# Tuning a nanobody against a Halieaceae thioesterase

The target is a thioesterase family protein from Halieaceae, possibly one domain of it: MVISPRFYETDAQGHISNVSIVGWFEAARTSLLTRVLADDVSSQVQWMLANVNIDYLAETYFGSDVTIVLDKVTVGNTSLIMDCVMTQEGRECVRGRAVLVNIDPNSRKKQPVSDELRRKIQGLLPEA

The starting nanobody, numbered sequentially like the target and not by an antibody scheme: EVQLVESGGGLVQAGGSLRLSCVASGIDVAKHLIAWYRQPPGNERDWVATIFRDVPSYADSVKGRFTVSRDNAKNTLYLQMNSLEPEDTATYYCWDNKKKIWGQGTLVTVSS

Backbone model:
């Protein structure tokens, strides 16, 4: 996912704001999950965000595109961990880790990740 | 009541262009993830493009040829499809991730 930062997404020093970065990671995760969850199986799943960790490794600036990619996905019994990396000008700037819980939208209880859904999610990673 | 209504499909020659519309009611398109999917004849529904928080993303097969956009005043999404190929022939749907609803679809046929 390639994002062109806009001037109003910067702080007073011209750095990309932390709020914008968090929002971009959310957009990346949600868009990725939508790609594999749009049909019969996906309509019966709701992902609830349980934890987010953002590591700011280098500053990001207005004037160059940023790229967010899925680096790793770990699929547990009822949970999903997504590790995304943001780079600017070839430099790793931010790393985001999110833990999501698979909720049945009807019962509102945790539900196991089906084998089909597990395969589709793991297919989001580029092959080595 | 939430509804998504697609329009703008039709018959077009290879290399041509079409613009699809997805008019939403009962939701604010600016606050939802809305995605475009397509279902080729006899095949499963494939993801095409998504827009969320003003960030678009595209399937590799359409990148550089298709552009998704949003008009908040009209509560409408657009899919601009350029350089159409016969492989783009499908029924095109929009989908709202938050409400888990589909539109009725609009048929695009690309002739060689």
């Amino acid at each position: 996912m390639v994002i062109s930062p806009r001037f109003y997404e910067t702080d007073a020093q011209g750095h990309i704001s932390n709020v914008s970065i968090v929002g971009w990671f959310e957009a990346a995760r949600t868009s990725l999950l939508t790609r594999v969850l749009a049909d019969d199986v996906s309509s019966q799943v709701q992902w609830m965000l349980a934890n987010v960790n953002i590591d700011y490794l280098a500053e990001t600036y207005f004037g160059s595109d940023v790229t967010i990619v899925l680096d790793k996905v770990t699929v547990g019994n009822t949970s999903l961990i997504m590790d995304c990396v943001m780079t600017q000008e070839g430099r790793e700037c931010v790393r985001g880790r999110a833990v999501l819980v698979n909720i049945d939208p009807n019962s509102r209880k945790k539900q196991p990740v089906s084998d089909e859904l597990r395969r589709k999610i793991q297919g989001l990673l580029p092959e080595a | 009541e939430v509804q998504l209504v697609e329009s703008g499909g039709g018959l077009v020659q290879a290399g041509g262009s079409l613009r699809l519309s997805c008019v939403a009611s009962g939701i604010d398109v600016a606050k939802h993830l809305i995605a475009w999917y397509r279902q080729p004849p006899g095949n499963e529904r494939d993801w095409v493009a998504t827009i969320f928080r003003d960030v678009p993303s595209y399937a590799d097969s359409v990148k550089g040829r298709f552009t998704v956009s949003r008009d908040n005043a009209k509560n409408t999404l657009y899919l601009q499809m350029n350089s159409l190929e016969p492989e783009d022939t499908a029924t095109y749907y929009c989908w709202d991730n938050k409400k888990k609803i589909w539109g009725q679809g609009t048929l695009v046929t690309v002739s060689s």

Every structure and binding outcome here is computed, and none has been measured.

## Design 1

The L33F/T50F/N97T variant is predicted to bind more weakly than the reference, which is the starting nanobody. The swaps put aromatic rings in the binder's CDR1 and CDR2 loops and remove an amide from CDR3. Neither sequence has a reliable docking position, so contacts cannot explain the difference.

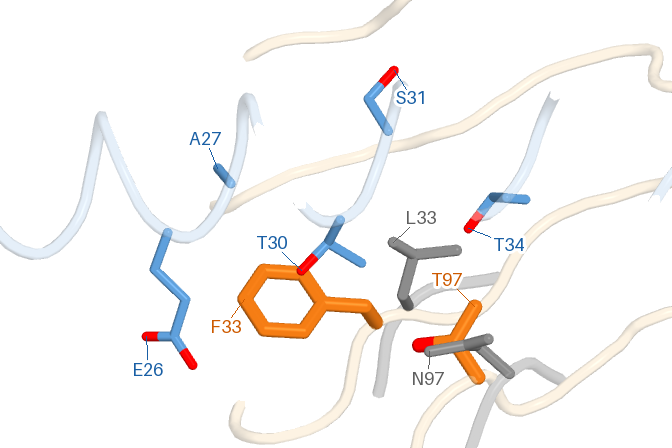
L33F and N97T with target E26, A27, T30, S31 and T34; old side chains are gray, new ones orange and target residues blue. Only one of the repeated predictions is pictured each time, with dashes for its possible hydrogen bonds; some don't hold up in repeat predictions, and the text doesn't count them.

## Design 2

Carrying A35T/F52Y/S57V, the binder is impaired in predicted binding. It gains hydroxyls at 35 in CDR1 and 52 in CDR2 and loses one at 57. Its placement on the target remains uncertain, and the reference stands.

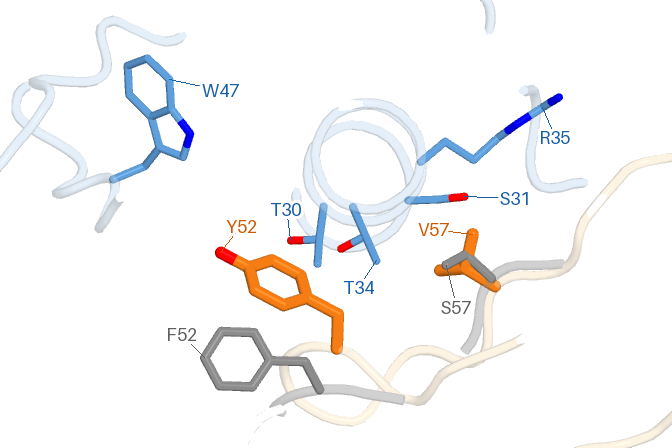
F52Y and S57V with target T30, S31, T34 and R35, the old binder overlaid on the new pose.

## Design 3

Against the reference, R53K/S57R/N97R/K100R is predicted to make a poorer binder. The swaps add positive charge to CDR2 and CDR3, but without a trustworthy pose we cannot tell what those charges face.

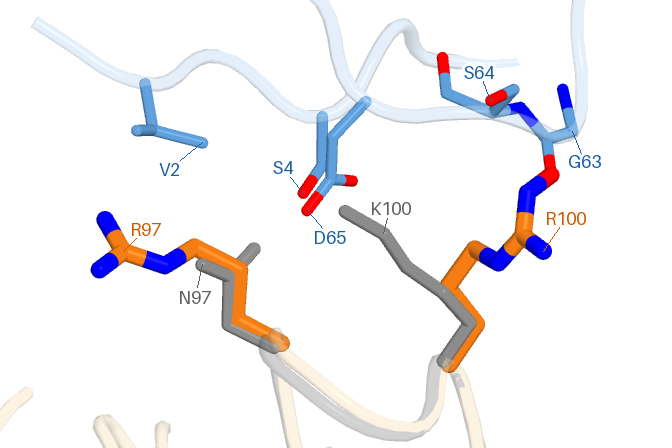
N97R and K100R with target V2, S4 and D65, the old binder overlaid on the new pose.

## Design 4

All told, the L33R variant is expected to bind the target more weakly. This lone swap trades a hydrophobic CDR1 side chain for a long, charged one. The loss belongs to it, though no dependable contacts show why.

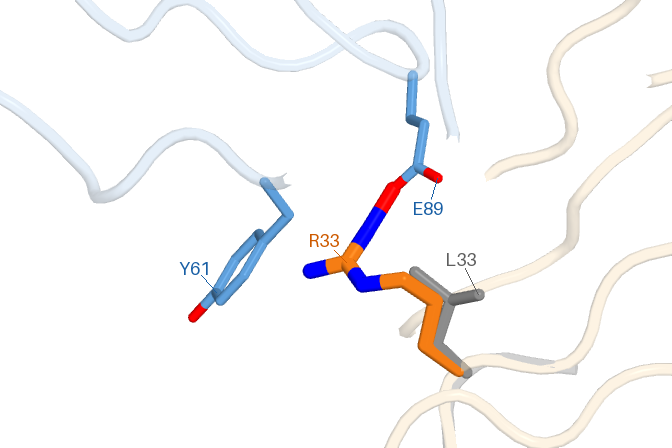
L33R with target Y61 and E89, the old binder overlaid on the new pose.

## Design 5

Set beside the reference, T50Y binds more weakly in the prediction. A large ring replaces a small CDR2 threonine, and the binder still finds no convincing site. Design 1 also had a ring here, so aromatic bulk at 50 may be unhelpful.

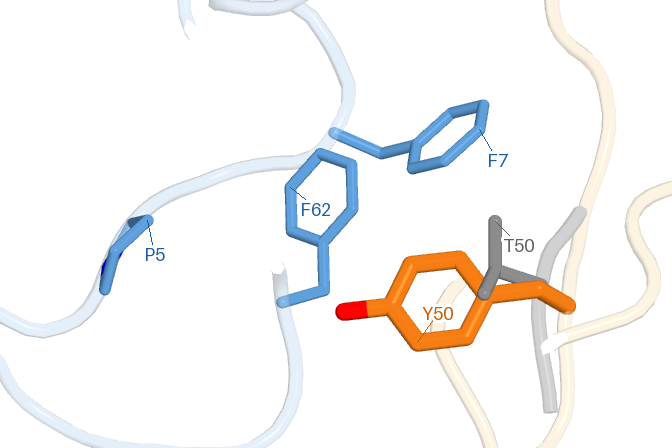
T50Y with target P5, F7 and F62, the old binder overlaid on the new pose.

## Design 6

With T50L/R53N/D54N/V55H, the binder's computed binding is impaired. CDR2 loses its neighbouring positive and negative charges, while 50 becomes more hydrophobic and 55 more polar. Docking stays too uncertain to separate these effects.

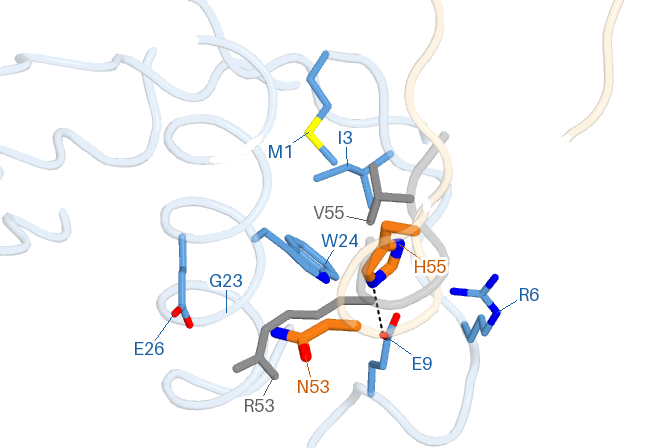
V55H and R53N with target I3, R6, E9, W24 and E26.

## Design 7

T50S/F52M/R53D/D54N is predicted to leave the binder poorer than the reference. Within CDR2, a flexible chain replaces the ring at 52, and the charge at 53 is reversed. No credible interface emerges.

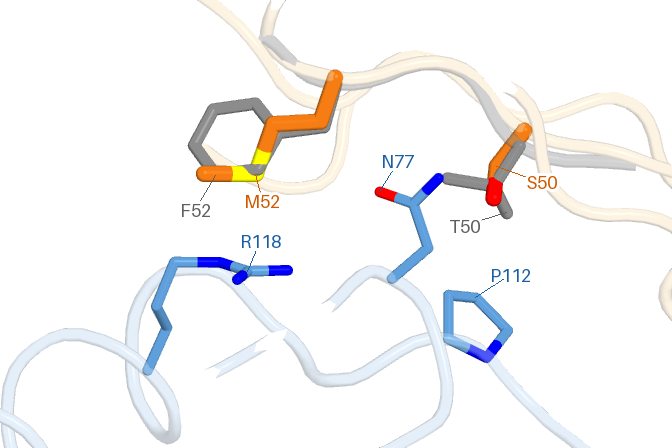
F52M and T50S with target N77, P112 and R118, the old binder overlaid on the new pose.

## Design 8

Overall, the L33V/F52L/D54I/N97M variant is modelled as binding more weakly. It puts non-aromatic hydrophobic residues in all three loops. Such side chains need a matching surface to bury against, and no reliable fit is found.

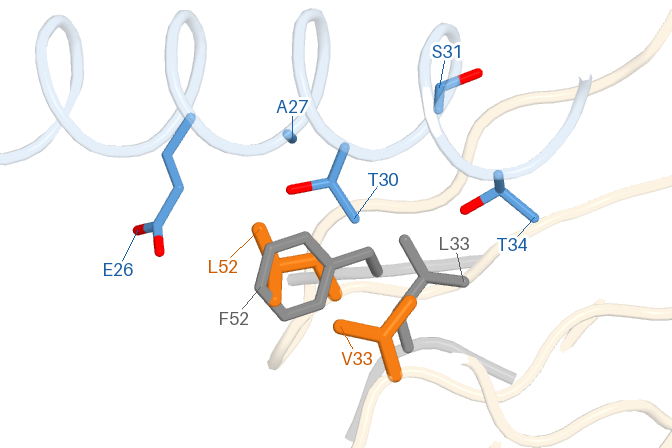
F52L and L33V with target E26, A27, T30, S31 and T34.

## Design 9

The R53N/D54E/V55P variant, compared with the reference, has weaker predicted binding. CDR2 loses a positive charge, lengthens its acid and gains a proline, which restricts the backbone. The pose is again unresolved.

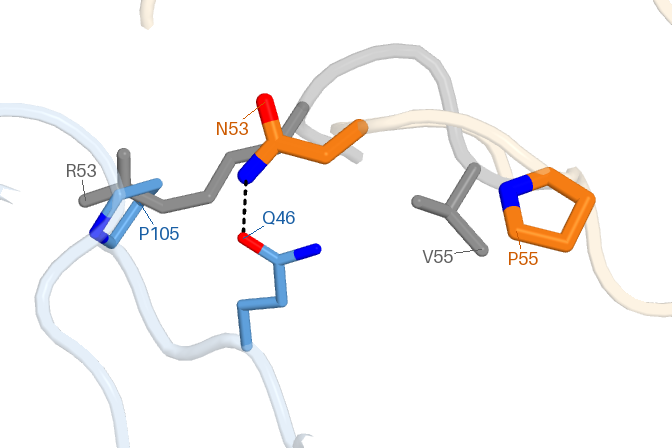
V55P and R53N with target Q46 and P105, the old binder overlaid on the new pose.

## Design 10

Carrying T50R/F52V/R53H/S57T, the binder is expected to be impaired. CDR2's arginine effectively moves from 53 to 50, and the side chain at 52 shrinks. There are no reliable contacts to interpret, and the starting nanobody remains the reference.

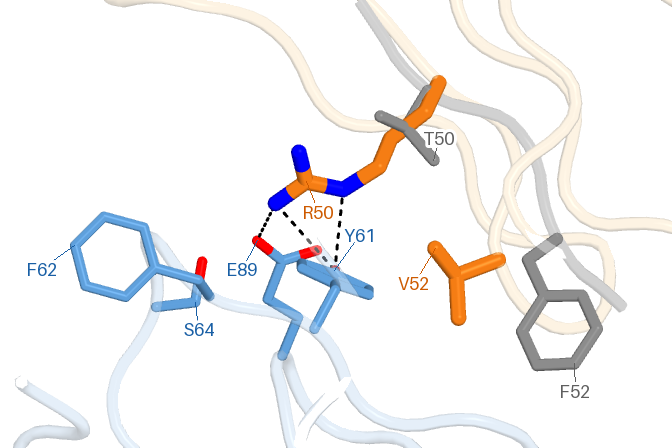
T50R and F52V with target Y61, F62 and E89, the old binder overlaid on the new pose.

## Design 11

Against the reference, I34L/F52V/V55Y is predicted to make a better binder. A defined pose now appears. In CDR2, the binder's V52 rests against target A27, T30 and S31, small helical residues that plausibly suit a compact side chain.

The binder's Y55 lies against target M1 and I3, on a strand, as well as W24 and A27, and it hydrogen-bonds to target E9 and W24. Tyrosine can serve both purposes because it has a nonpolar ring and a polar tip. The binder's L34, in CDR1, makes no consistent contact.

No swap is isolated here, and valine at 52 did not suffice in design 10. All three carry forward in the new reference.

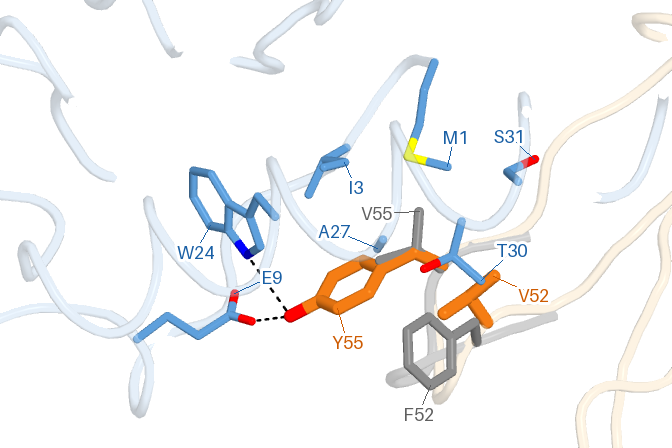
V55Y and F52V with target M1, I3, E9, W24, A27, T30 and S31.

## Design 12

All told, the V29I/L33V/W95R/K100Q variant is predicted to bind the target more strongly. In CDR3, the binder's K100 had no lasting contact, whereas Q100 leans on target Q44 and hydrogen-bonds to the backbone of target V45. A neutral amide is well suited to pairing with exposed loop backbone. The binder's R95 touches target L37, as W95 did.

In CDR1, the shorter V33 keeps leucine's contact with target T30 but gives up target T34, and position 29 has no regular contact either way. The binder's D54 also loses a backbone hydrogen bond to target R6. The new CDR3 contacts may outweigh these losses, though the credit cannot be divided. This design becomes the reference.

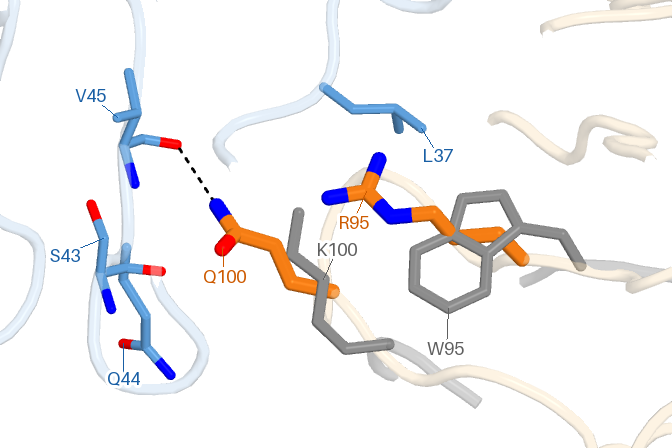
K100Q and W95R with target L37, S43, Q44 and V45.

## Design 13

The T50I/V52F/N97H variant binds far more weakly than the reference in the prediction, and its pose becomes unreliable. In the reference, the binder's T50 touches target S31 and T34 and hydrogen-bonds to the latter, which isoleucine's side chain cannot do. Phenylalanine may crowd the helix face that binder V52 fits against, and histidine enlarges binder N97, which also touches target T34. Any of these could contribute, and none is kept.

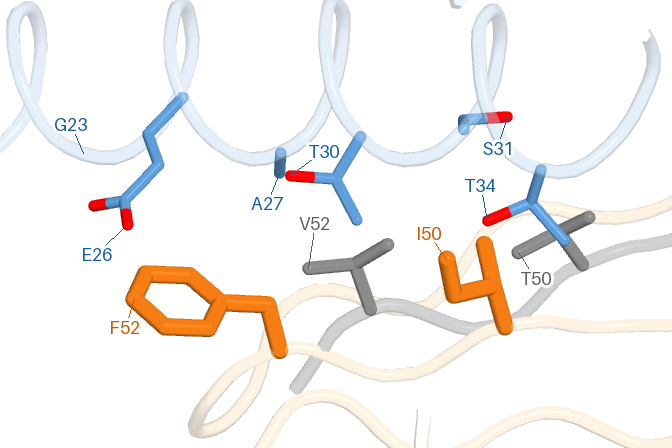
V52F and T50I with target E26, A27, T30, S31 and T34.

## Design 14

Carrying N97D, the binder is greatly improved in predicted binding. This single CDR3 swap turns an amide into a carboxylate of nearly the same shape. Both rest against target T34, so the contacts do not explain the gain. The charge might help the electrostatics or steady the binder's loop, but that is conjecture. D97 joins the reference.

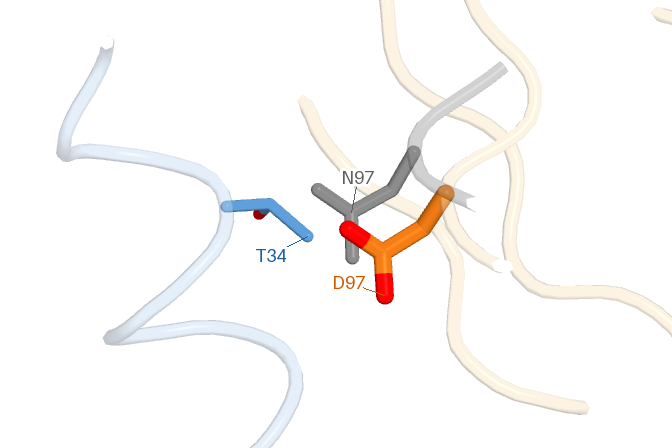
N97D with target T34.

## Design 15

Against the reference, V52R/Y55N/D97E is predicted to make a far poorer binder, with no dependable pose. Arginine brings length and charge to the spot where binder V52 meets target A27, T30 and S31. Asparagine at 55 probably cannot reproduce tyrosine's packing on target M1, I3 and W24. Glutamate keeps the charge at 97 but extends it, a change that cannot be judged separately. The reference stands.

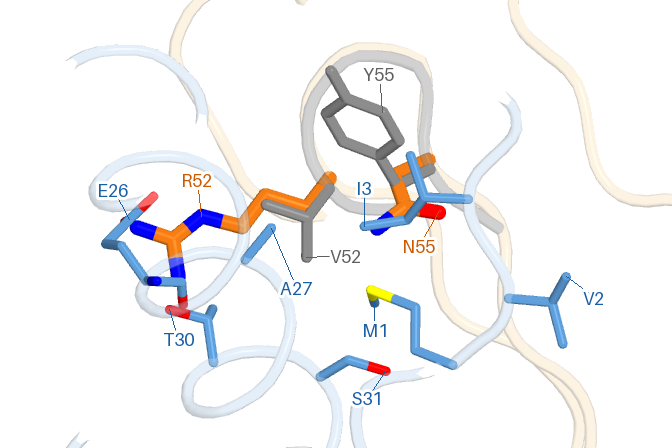
V52R and Y55N with target M1, I3, A27, T30 and S31, the variant overlaid on the earlier pose.

## Design 16

Overall, the D28T/V52L/Y55V variant is expected to bind much more weakly, and its docking is uncertain. The binder's D28, in CDR1, had no stable contact to lose, which points tentatively to CDR2. Leucine at 52 reaches further than valine, while valine at 55 lacks both the ring and the means to hydrogen-bond to target E9 and W24. The swaps are dropped.

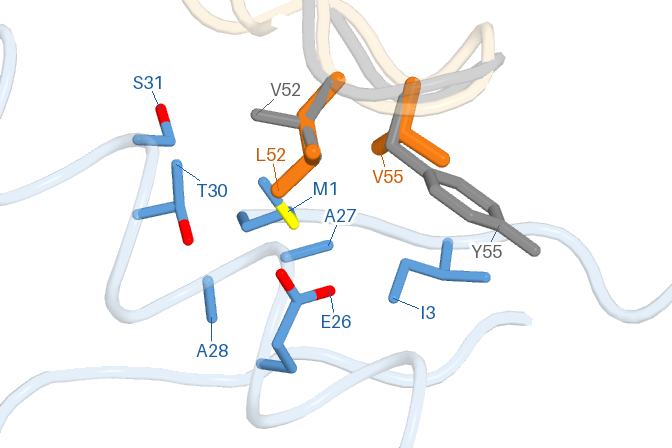
Y55V and V52L with target M1, I3, A27, T30 and S31, the variant overlaid on the earlier pose.

## Design 17

The V33N/R53Y/Y55V/Q100K variant has far weaker computed binding than the reference and no settled position. The binder's R53 had formed a salt bridge with target E26 and a hydrogen bond to the backbone of target G23; tyrosine lacks the charge for that bridge. The other swaps remove binder Y55, put a polar group where binder V33 met target T30, and replace the amide bonded to target V45. With so much disturbed, no single cause stands out, and the reference is retained.

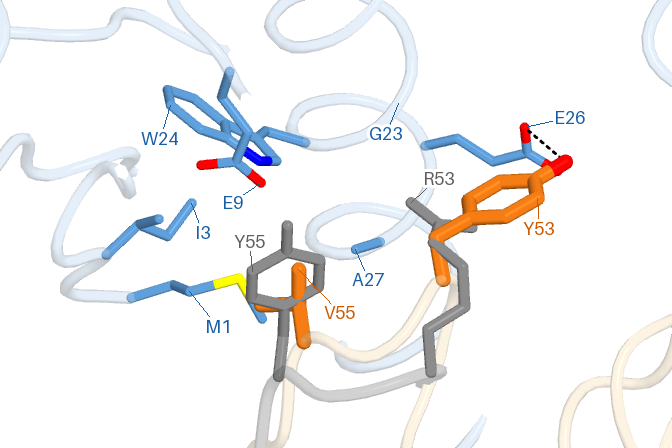
Y55V and R53Y with target M1, I3, E9, G23, W24 and E26.

## Design 18

With V52I/Y55K/S57N, the binder is severely impaired in predicted binding, and no trustworthy pose remains. Isoleucine adds just one carbon at 52, but lysine at 55 replaces a flat ring with a flexible, charged chain. Asparagine at 57 may be too long to preserve the serine's hydrogen bond to target S31. As in designs 15 and 16, positions 52 and 55 change together, so their effects are entangled. The reference stands.

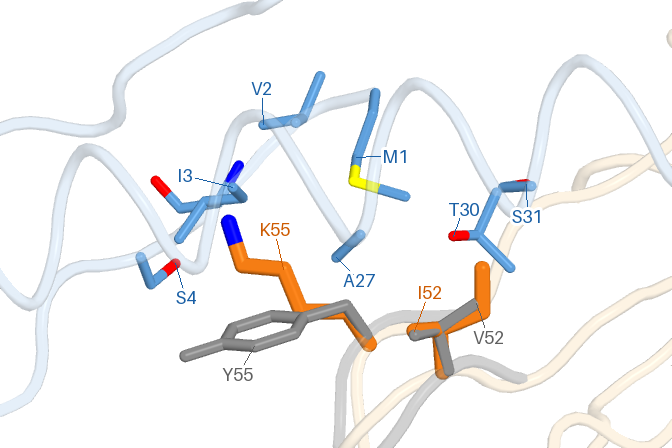
Y55K and V52I with target M1, I3, A27, T30 and S31, the variant overlaid on the earlier pose.

## Design 19

Against the reference, V33Q/A35S/Q100Y is predicted to make a much poorer binder. It also docks differently. Binder position 33 leaves target T30 for target A58 and E59, hydrogen-bonding to the latter's backbone. Binder Y100 bonds to the backbone of target F62, where Q100 bonded to that of target V45. Binder S35 grazes target R91, whereas A35 had no consistent partner. These new hydrogen bonds apparently do not compensate for leaving the earlier site, and the swaps are not kept.

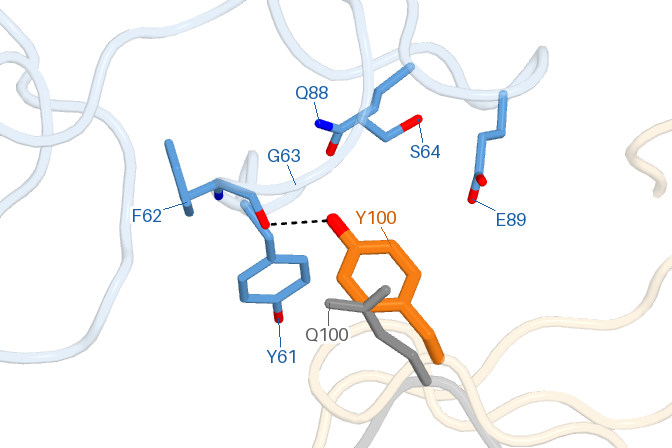
Q100Y with target Y61, F62, Q88 and E89, the old binder overlaid on the new pose.

## The resulting nanobody

Design 14 is the best overall, carrying V29I/L33V/I34L/F52V/V55Y/W95R/N97D/K100Q. It is predicted to bind far better than the start, with moderate confidence in the modelled interface.

Its sequence is: EVQLVESGGGLVQAGGSLRLSCVASGIDIAKHVLAWYRQPPGNERDWVATIVRDYPSYADSVKGRFTVSRDNAKNTLYLQMNSLEPEDTATYYCRDDKKQIWGQGTLVTVSS

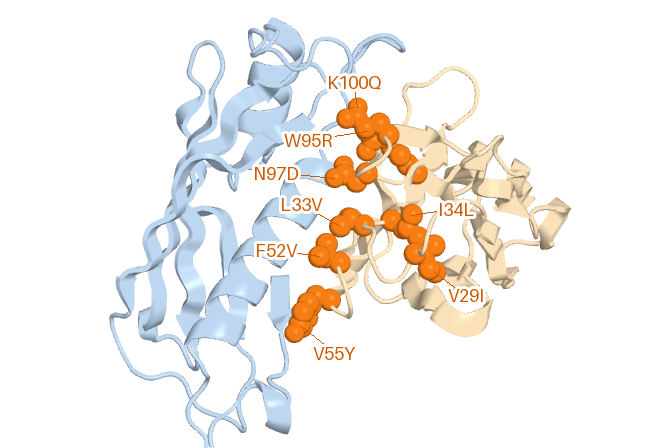
The whole final complex, with the target pale blue, the binder pale orange and side chains that differ from the start as orange spheres.

## What this target wants from a binder

The predictions favor a binder that lays CDR2 along the target's helical surface from G23 to T34. They favor compact side chains against that surface: binder V52 on target A27, T30 and S31, and binder V33 on target T30. The small hydroxyl residues T50 and S57 of the binder supply hydrogen bonds to target T34 and S31, respectively.

At binder 55 they favor tyrosine, which covers target M1, I3 and W24 and hydrogen-bonds to E9 and W24. Beside it, the binder's charges complement the target's, with binder R53 pairing with target E26 and binder D54 with target R6.

In CDR3 they favor aspartate at 97, against target T34, the only gain traced to a single swap. Glutamine at 100 reaches the backbone of target V45. The binder's framework contributes too: Y37, R45 and W102 gather around target L37, Y37 bonds to the backbone of target T34, and W47 rests on target R35.

The predictions argue against enlarging binder 52, replacing Y55, removing the T50 hydroxyl or the R53 charge, and making 33 polar or charged. Most of these warnings come from combined swaps, so they are firmer about the combinations than about any one residue.